# Reshaping a minibinder for an Acinetobacter HxlR-type protein

The target is an HTH hxlR-type domain-containing protein from Acinetobacter, possibly just one domain of it.

Target sequence: MSKNYQKLEDVIGCKWSVSVLLAVATGINRPGMLEKHIDGISTKVLSERLRKLTVYGLLDKHSFAEIPPRTEYTLTLLGKKLISIIQQIHELDANSTDIH

Starting binder, 94 residues: MSKFSKIFQKAKELVKDADNPEQALFIALFLMYIAFYLLSKFDDDDDDEKIREKNGENKQEFIELMEELFAETWDGDNESFREFFKRFRKRLDS

The largely helical site draws on target residues K3 to V18, L53 to L58 and L78 to S96. All structures and outcomes here are computed, with no binding measurements behind them. Each mutant is built from the running best and compared with it; replacements are always in the binder.

## Mutant 1

Is L29D/L38K/F42L a predicted upgrade or downgrade for binding?

Result: A large downgrade. Binder L29 originally packs against target V11, binder L38 against target I89, and binder F42 against target H90 and D93. The mutant has no reliable pose. Charging hydrophobic contacts may be costly, but the replacements cannot be judged separately.

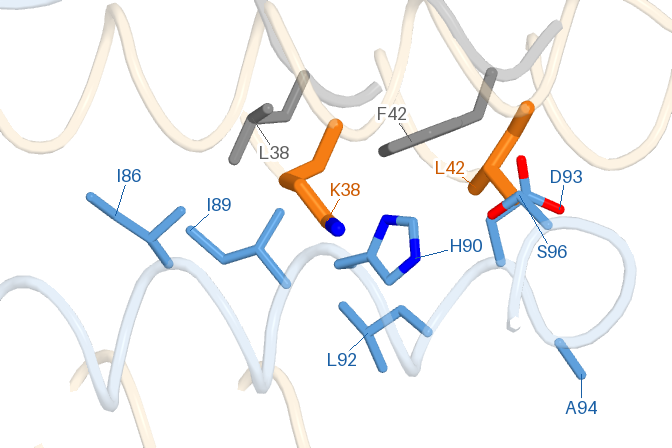
L38K and F42L overlaid on the earlier pose near target I89, H90 and D93, with old side chains gray, new ones orange and target residues blue. The close-ups each come from a single predicted structure, whose polar contacts are dashed; the discussion ignores those that don't recur across predictions.

## Mutant 2

Is predicted binding preserved in Q23D/A35V/F42Q?

Result: No, it is greatly reduced. In the binder's second helix, Q23 lies against target Y56, and A35 grazes target I89. Changing both along with the loop's F42 leaves no trustworthy placement, so the cause stays open.

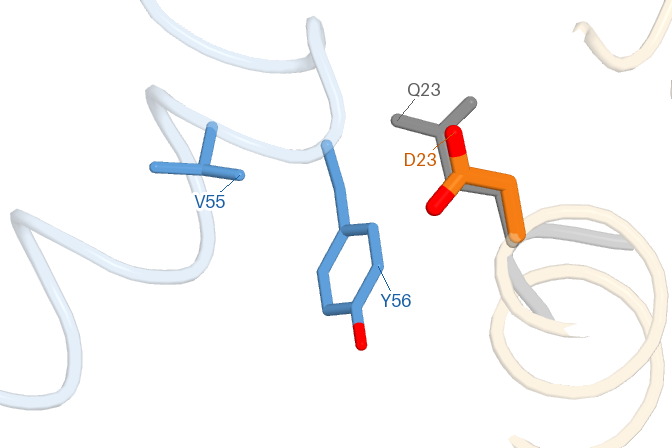
Q23D overlaid on the earlier pose beside target V55 and Y56.

## Mutant 3

Evaluate L14H/D43Y/R91K: is it modelled as a better, worse or equivalent binder?

Result: Far worse, with no dependable pose. Binder L14, in the first helix, nestles among target L78, K81, L82 and I85, where a polar histidine plausibly fits poorly. Removing the like-charge pairing of binder D43 with target D93 brings no rescue, and binder R91 only skims target I12 beforehand.

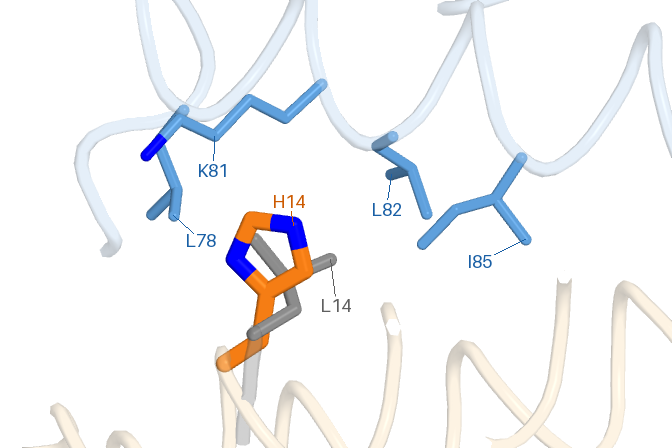
L14H overlaid on the earlier pose among target L78, K81, L82 and I85.

## Mutant 4

Would E22L/Y33M/N55L be a predicted gain or loss for binding?

Result: A large loss, and the placement becomes uncertain. Binder Y33 rests on target C14, K15 and V18, a surface that flexible methionine may cover less well than a ring. Binder E22 and N55 have little or no target contact to lose.

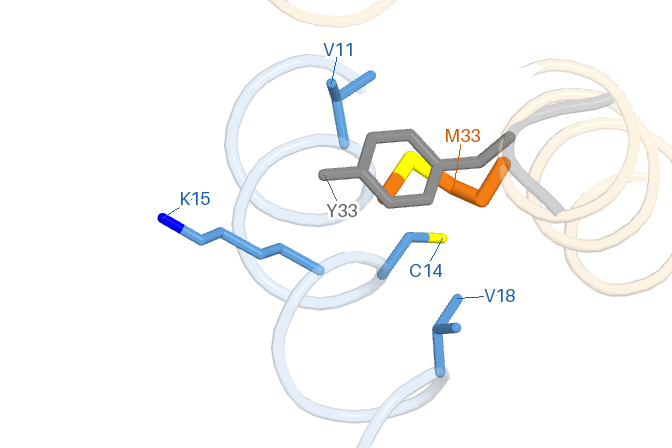
Y33M overlaid on the earlier pose near target C14, K15 and V18.

## Mutant 5

Rate K10Q/I34T/F42V as positive, negative or null for predicted affinity.

Result: Positive, most likely, and all three replacements enter the running best. Binder Q10 retains the lysine's contact with target I85 and hydrogen bond to target Q88. Binder T34 still meets target I86, while binder V42 lets go of target H90 and D93. Binder D43 no longer sits near target D93, so reduced repulsion may contribute.

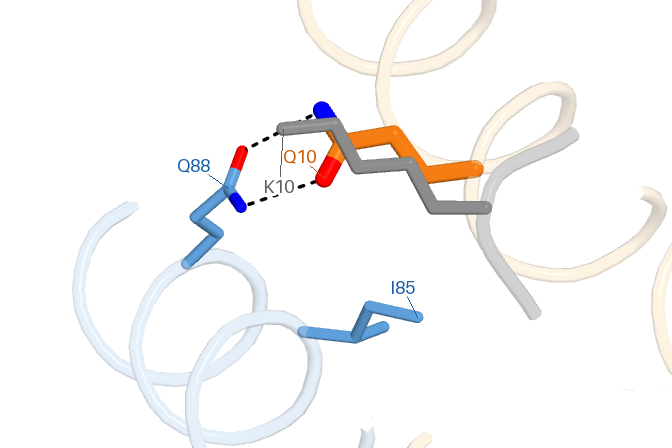
K10Q beside target I85 and Q88.

## Mutant 6

For predicted binding, is F4L/F26Q/W74F an upgrade or a downgrade?

Result: A downgrade. Binder F26 now spans target L8, V11, I12, L53, Y56 and L58; glutamine keeps only the tyrosine, and the pose shifts. That lost hydrophobic coverage is a plausible cause, since binder positions 4 and 74 still reach target L92 and Y5, respectively.

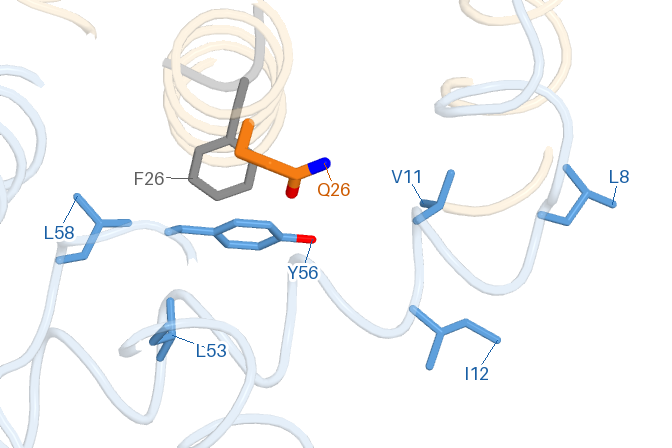
F26Q with target L8, V11, I12, L53, Y56 and L58.

## Mutant 7

Is binding expected to be preserved in L29I/K59Q/G76A?

Result: No, it falls sharply. Binder I29 keeps target I12 but loses target L8. K59Q removes a salt bridge to target D93, and G76A a backbone hydrogen bond to target Y5, which also parts from binder W74. A new hydrogen bond from binder N55 to target D93 apparently cannot compensate.

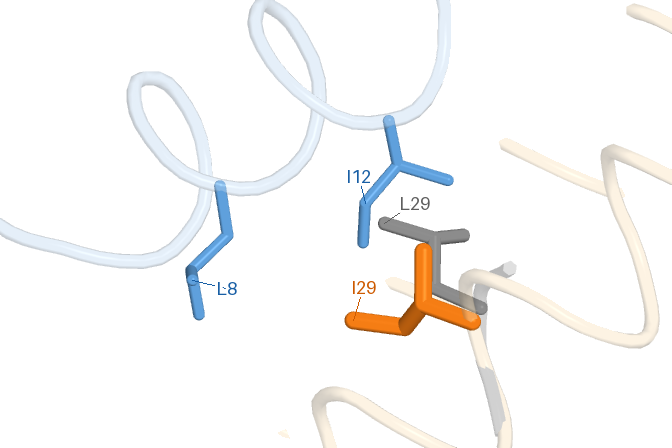
L29I beside target L8 and I12.

## Mutant 8

Evaluate L29D/W74K/R87K: a better, worse or equivalent predicted binder?

Result: Much worse. The binder shifts and all three positions disengage: 29 from target L8 and I12, 74 from target Y5, and 87 from its salt bridge with target E9. Aspartate is probably a poor partner for those aliphatic side chains.

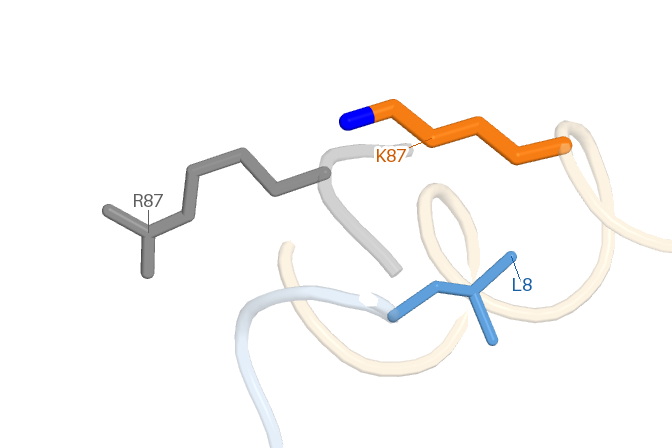
R87K near target L8, with the old binder overlaid on the new pose.

## Mutant 9

Would F30I/L38K/D93N be a gain or a loss for modelled binding?

Result: A large gain, and all three replacements join the running best. Binder F30 reaches target I12, S17, V18, L21, L82 and I86, whereas isoleucine keeps only target L82. Binder K38 leaves target I89 but stays on target H90; binder position 93 makes no lasting contact either way.

The pose shifts, bringing binder I27 onto target L58 and binder L29 and Y33 onto target C14. Perhaps the smaller residue 30 lets the second helix settle differently, though no replacement is isolated. L38K, also present in mutant 1, is evidently acceptable here.

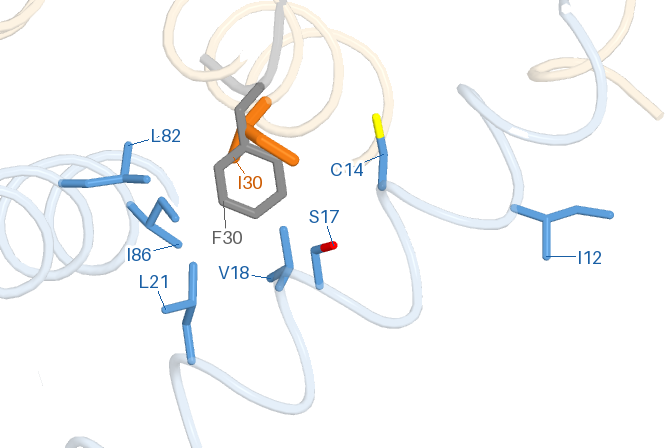
F30I with target I12, C14, S17, V18, L21, L82 and I86.

## Mutant 10

Is N20T/L69A/L92I positive, negative or null for computed affinity?

Result: Strongly negative, most likely. None of these positions steadily touches the target before or after, yet the pose moves and binder L29, Y33 and L39 lose target C14, V18 and I89, respectively. An indirect effect through the binder's own packing is possible.

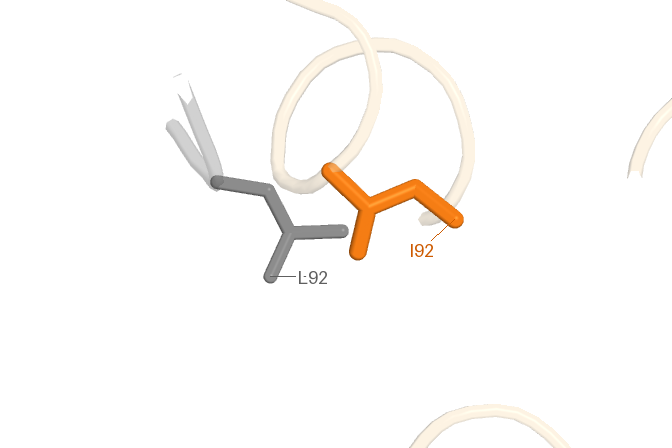
L92I with the old binder overlaid on the new pose and no target residue near enough to draw.

## Mutant 11

Is D17L/V42L/L92I an expected upgrade or downgrade for binding?

Result: Neither; a sideways move that is not kept. D17L trades a salt bridge with target K81 for packing against it. Binder L42 reaches target D93, and binder I92 reaches target V11. L92I alone therefore seems unlikely to explain mutant 10.

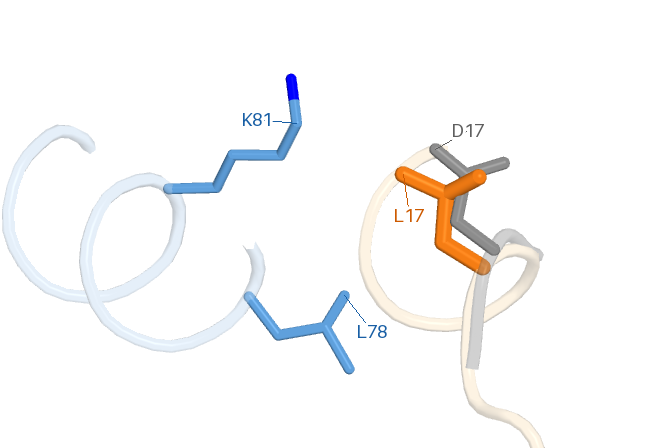
D17L beside target L78 and K81.

## Mutant 12

Does K38V/F84A/R91K preserve predicted binding?

Result: No, it is reduced. Binder V38 adds target I89 and D93 to its contact with target H90. F84A trades target Y5 for target L8, from which binder residue 91 nearly withdraws. These contacts do not clearly explain the decline.

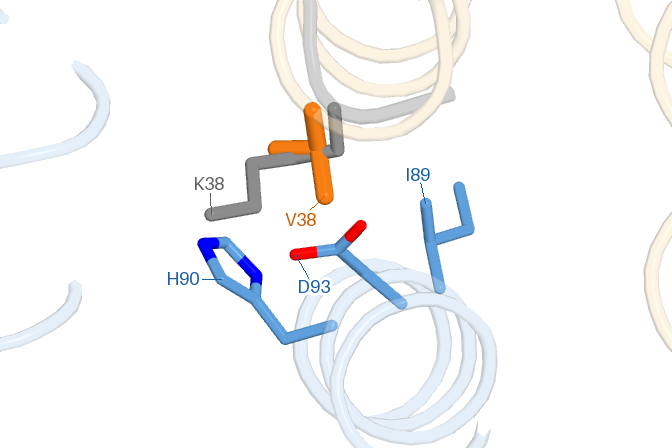
K38V near target I89, H90 and D93.

## Mutant 13

Is L25V/T34F/F88L modelled as a better, worse or equivalent binder?

Result: Far worse. Binder residue 34 still meets target I86 and I89, but its new ring may crowd the interface, as binder K38 loses target H90. Binder L88 keeps target V11 and adds target L8, while binder position 25 stays clear of the target.

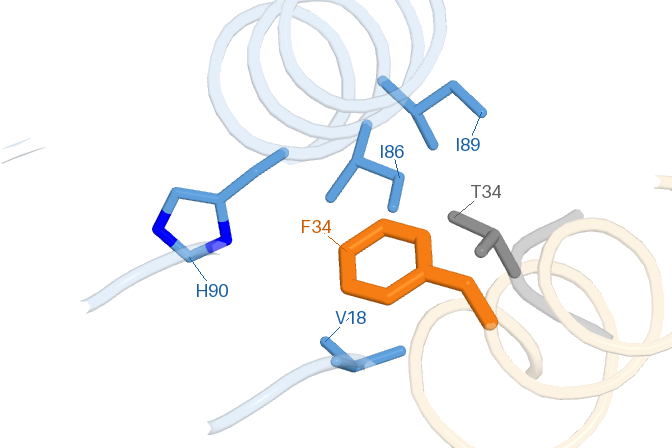
T34F among target V18, I86, I89 and H90.

## Mutant 14

Would Q10V/L29K/L39K bring a predicted gain or loss in binding?

Result: A heavy loss. Binder V10 cannot hydrogen-bond to target Q88, and binder K29 only brushes target D10 and C14, where leucine packs. L39K gives up target I89 and L92 and scarcely reaches target D93. Nearby acids apparently do not repay either lysine for the lost packing.

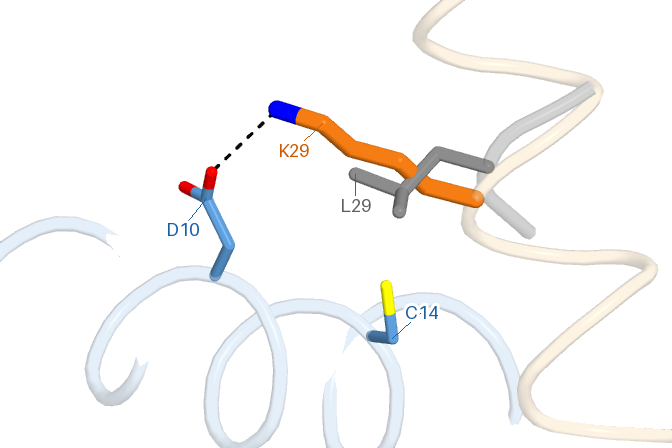
L29K beside target D10 and C14.

## Mutant 15

Rate L29D/F84A/R87K for predicted affinity: positive, negative or null?

Result: Very negative, most likely. The pose shifts, and binder D29 merely grazes target Y5 and C14, perhaps repelled by target D10. Binder A84 still touches target Y5, while R87K ends a marginal contact with target Q6.

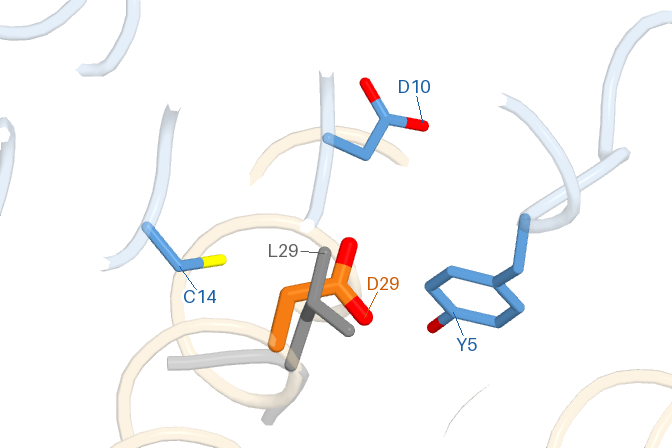
L29D near target Y5, D10 and C14.

## Mutant 16

For modelled binding, is K3E/L14Q/R87N an upgrade or a downgrade?

Result: A steep downgrade, with no credible pose. Binder K3 normally leans on target L92, and binder R87 is peripheral. As in mutant 3, a polar residue replaces binder L14, suggesting that the patch around target L78, L82 and I85 needs a hydrophobic partner.

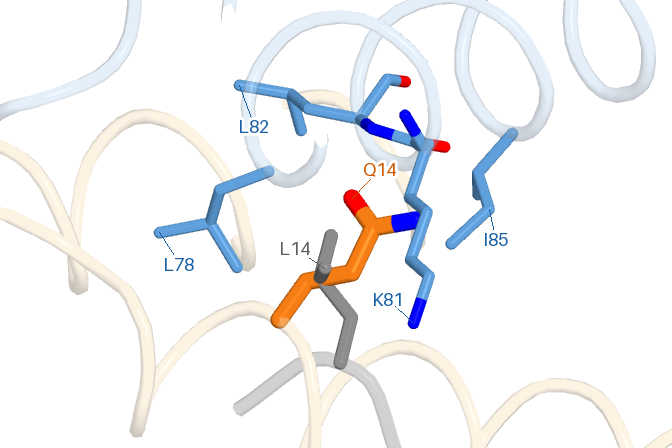
L14Q overlaid on the earlier pose among target L78, K81, L82 and I85.

## Mutant 17

Is computed binding preserved in L29D/L65F/R91K?

Result: No, it drops greatly. Binder D29 leaves target D10 and C14 for target L8 and a hydrogen bond to the backbone of target E9. In the shifted pose, binder L39 loses target I89 and D93, and binder K91 misses target L8. Binder position 65 stays off the target. The new hydrogen bond seems poor compensation.

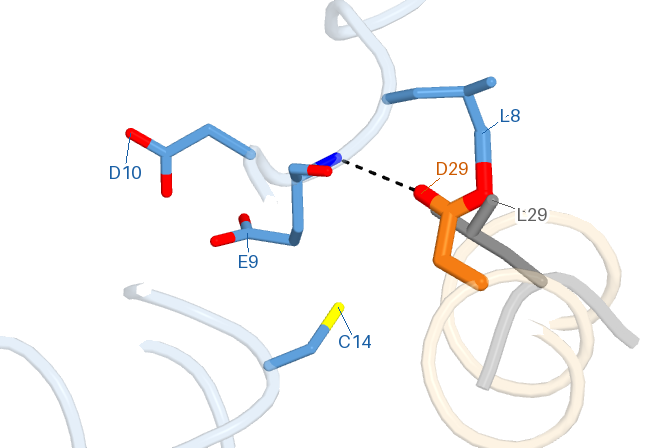
L29D with target L8, E9, D10 and C14.

## Mutant 18

Evaluate F26V/I27V/R91A: better, worse or equivalent in predicted binding?

Result: About equivalent, so the running best stands. Binder V26 keeps only target Y56, binder V27 keeps only target L78, and R91A moves from target L8 to V11. Binder L25 and L29 gain target L8, possibly offsetting the losses. Broad coverage by binder F26 thus appears dispensable in this setting.

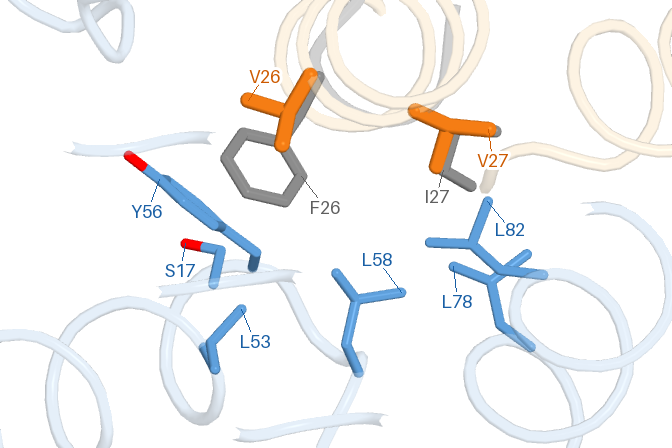
F26V and I27V near target L53, Y56, L58 and L78.

## Mutant 19

Would I7S/M66F/R89W be an expected gain or loss for binding?

Result: A large loss, leaving the pose unresolved. Binder I7 packs against target Q88 and L92, which small, polar serine would probably cover poorly. Binder M66 and R89 lack steady target contacts, but aromatic replacements could disturb the fold.

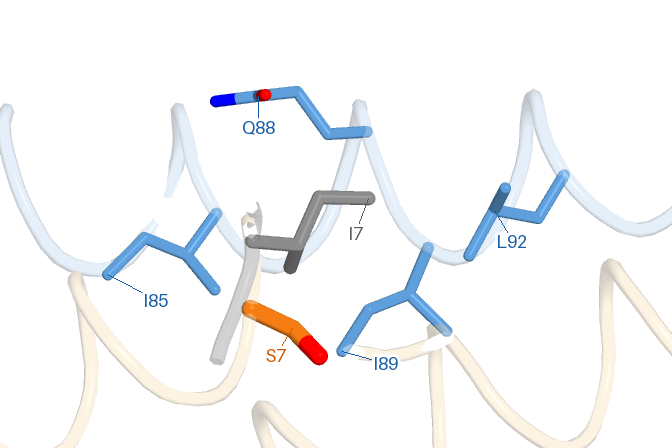
I7S overlaid on the earlier pose near target I85, Q88, I89 and L92.

## The best design and what the target wants

The best design is mutant 9, carrying K10Q, F30I, I34T, L38K, F42V and D93N. It is predicted to bind far better than the start, with a confidently modelled interface.

Final sequence: MSKFSKIFQQAKELVKDADNPEQALFIALILMYTAFYKLSKVDDDDDDEKIREKNGENKQEFIELMEELFAETWDGDNESFREFFKRFRKRLNS

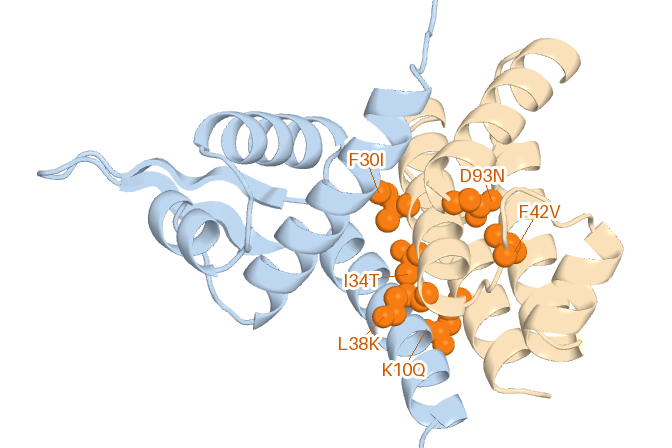
The whole final complex, with the target pale blue, the binder pale orange and side chains that differ from the start as orange spheres.

Because replacements come in groups, preferences at single positions remain inferences. The predictions favor hydrophobic binder residues at 7, 14, 31 and 39, lining the target surface from L78 to L92. They also favor binder L29 and Y33 around target C14, and a hydrogen-bonding side chain at binder position 10 for target Q88.

Modest bulk appears to suit the binder's second helix, with isoleucine at 30 against target L82 and threonine at 34 against target I86 and I89. Lysine fits at binder position 38 beside target H90, while binder positions 17, 26, 27 and 42 show some latitude.

The predictions argue against polar residues at binder positions 7 and 14, charge at 29 or 39, and a large ring at 34. Even isoleucine at 29 appears only in a losing mutant, so leucine is the safer choice there.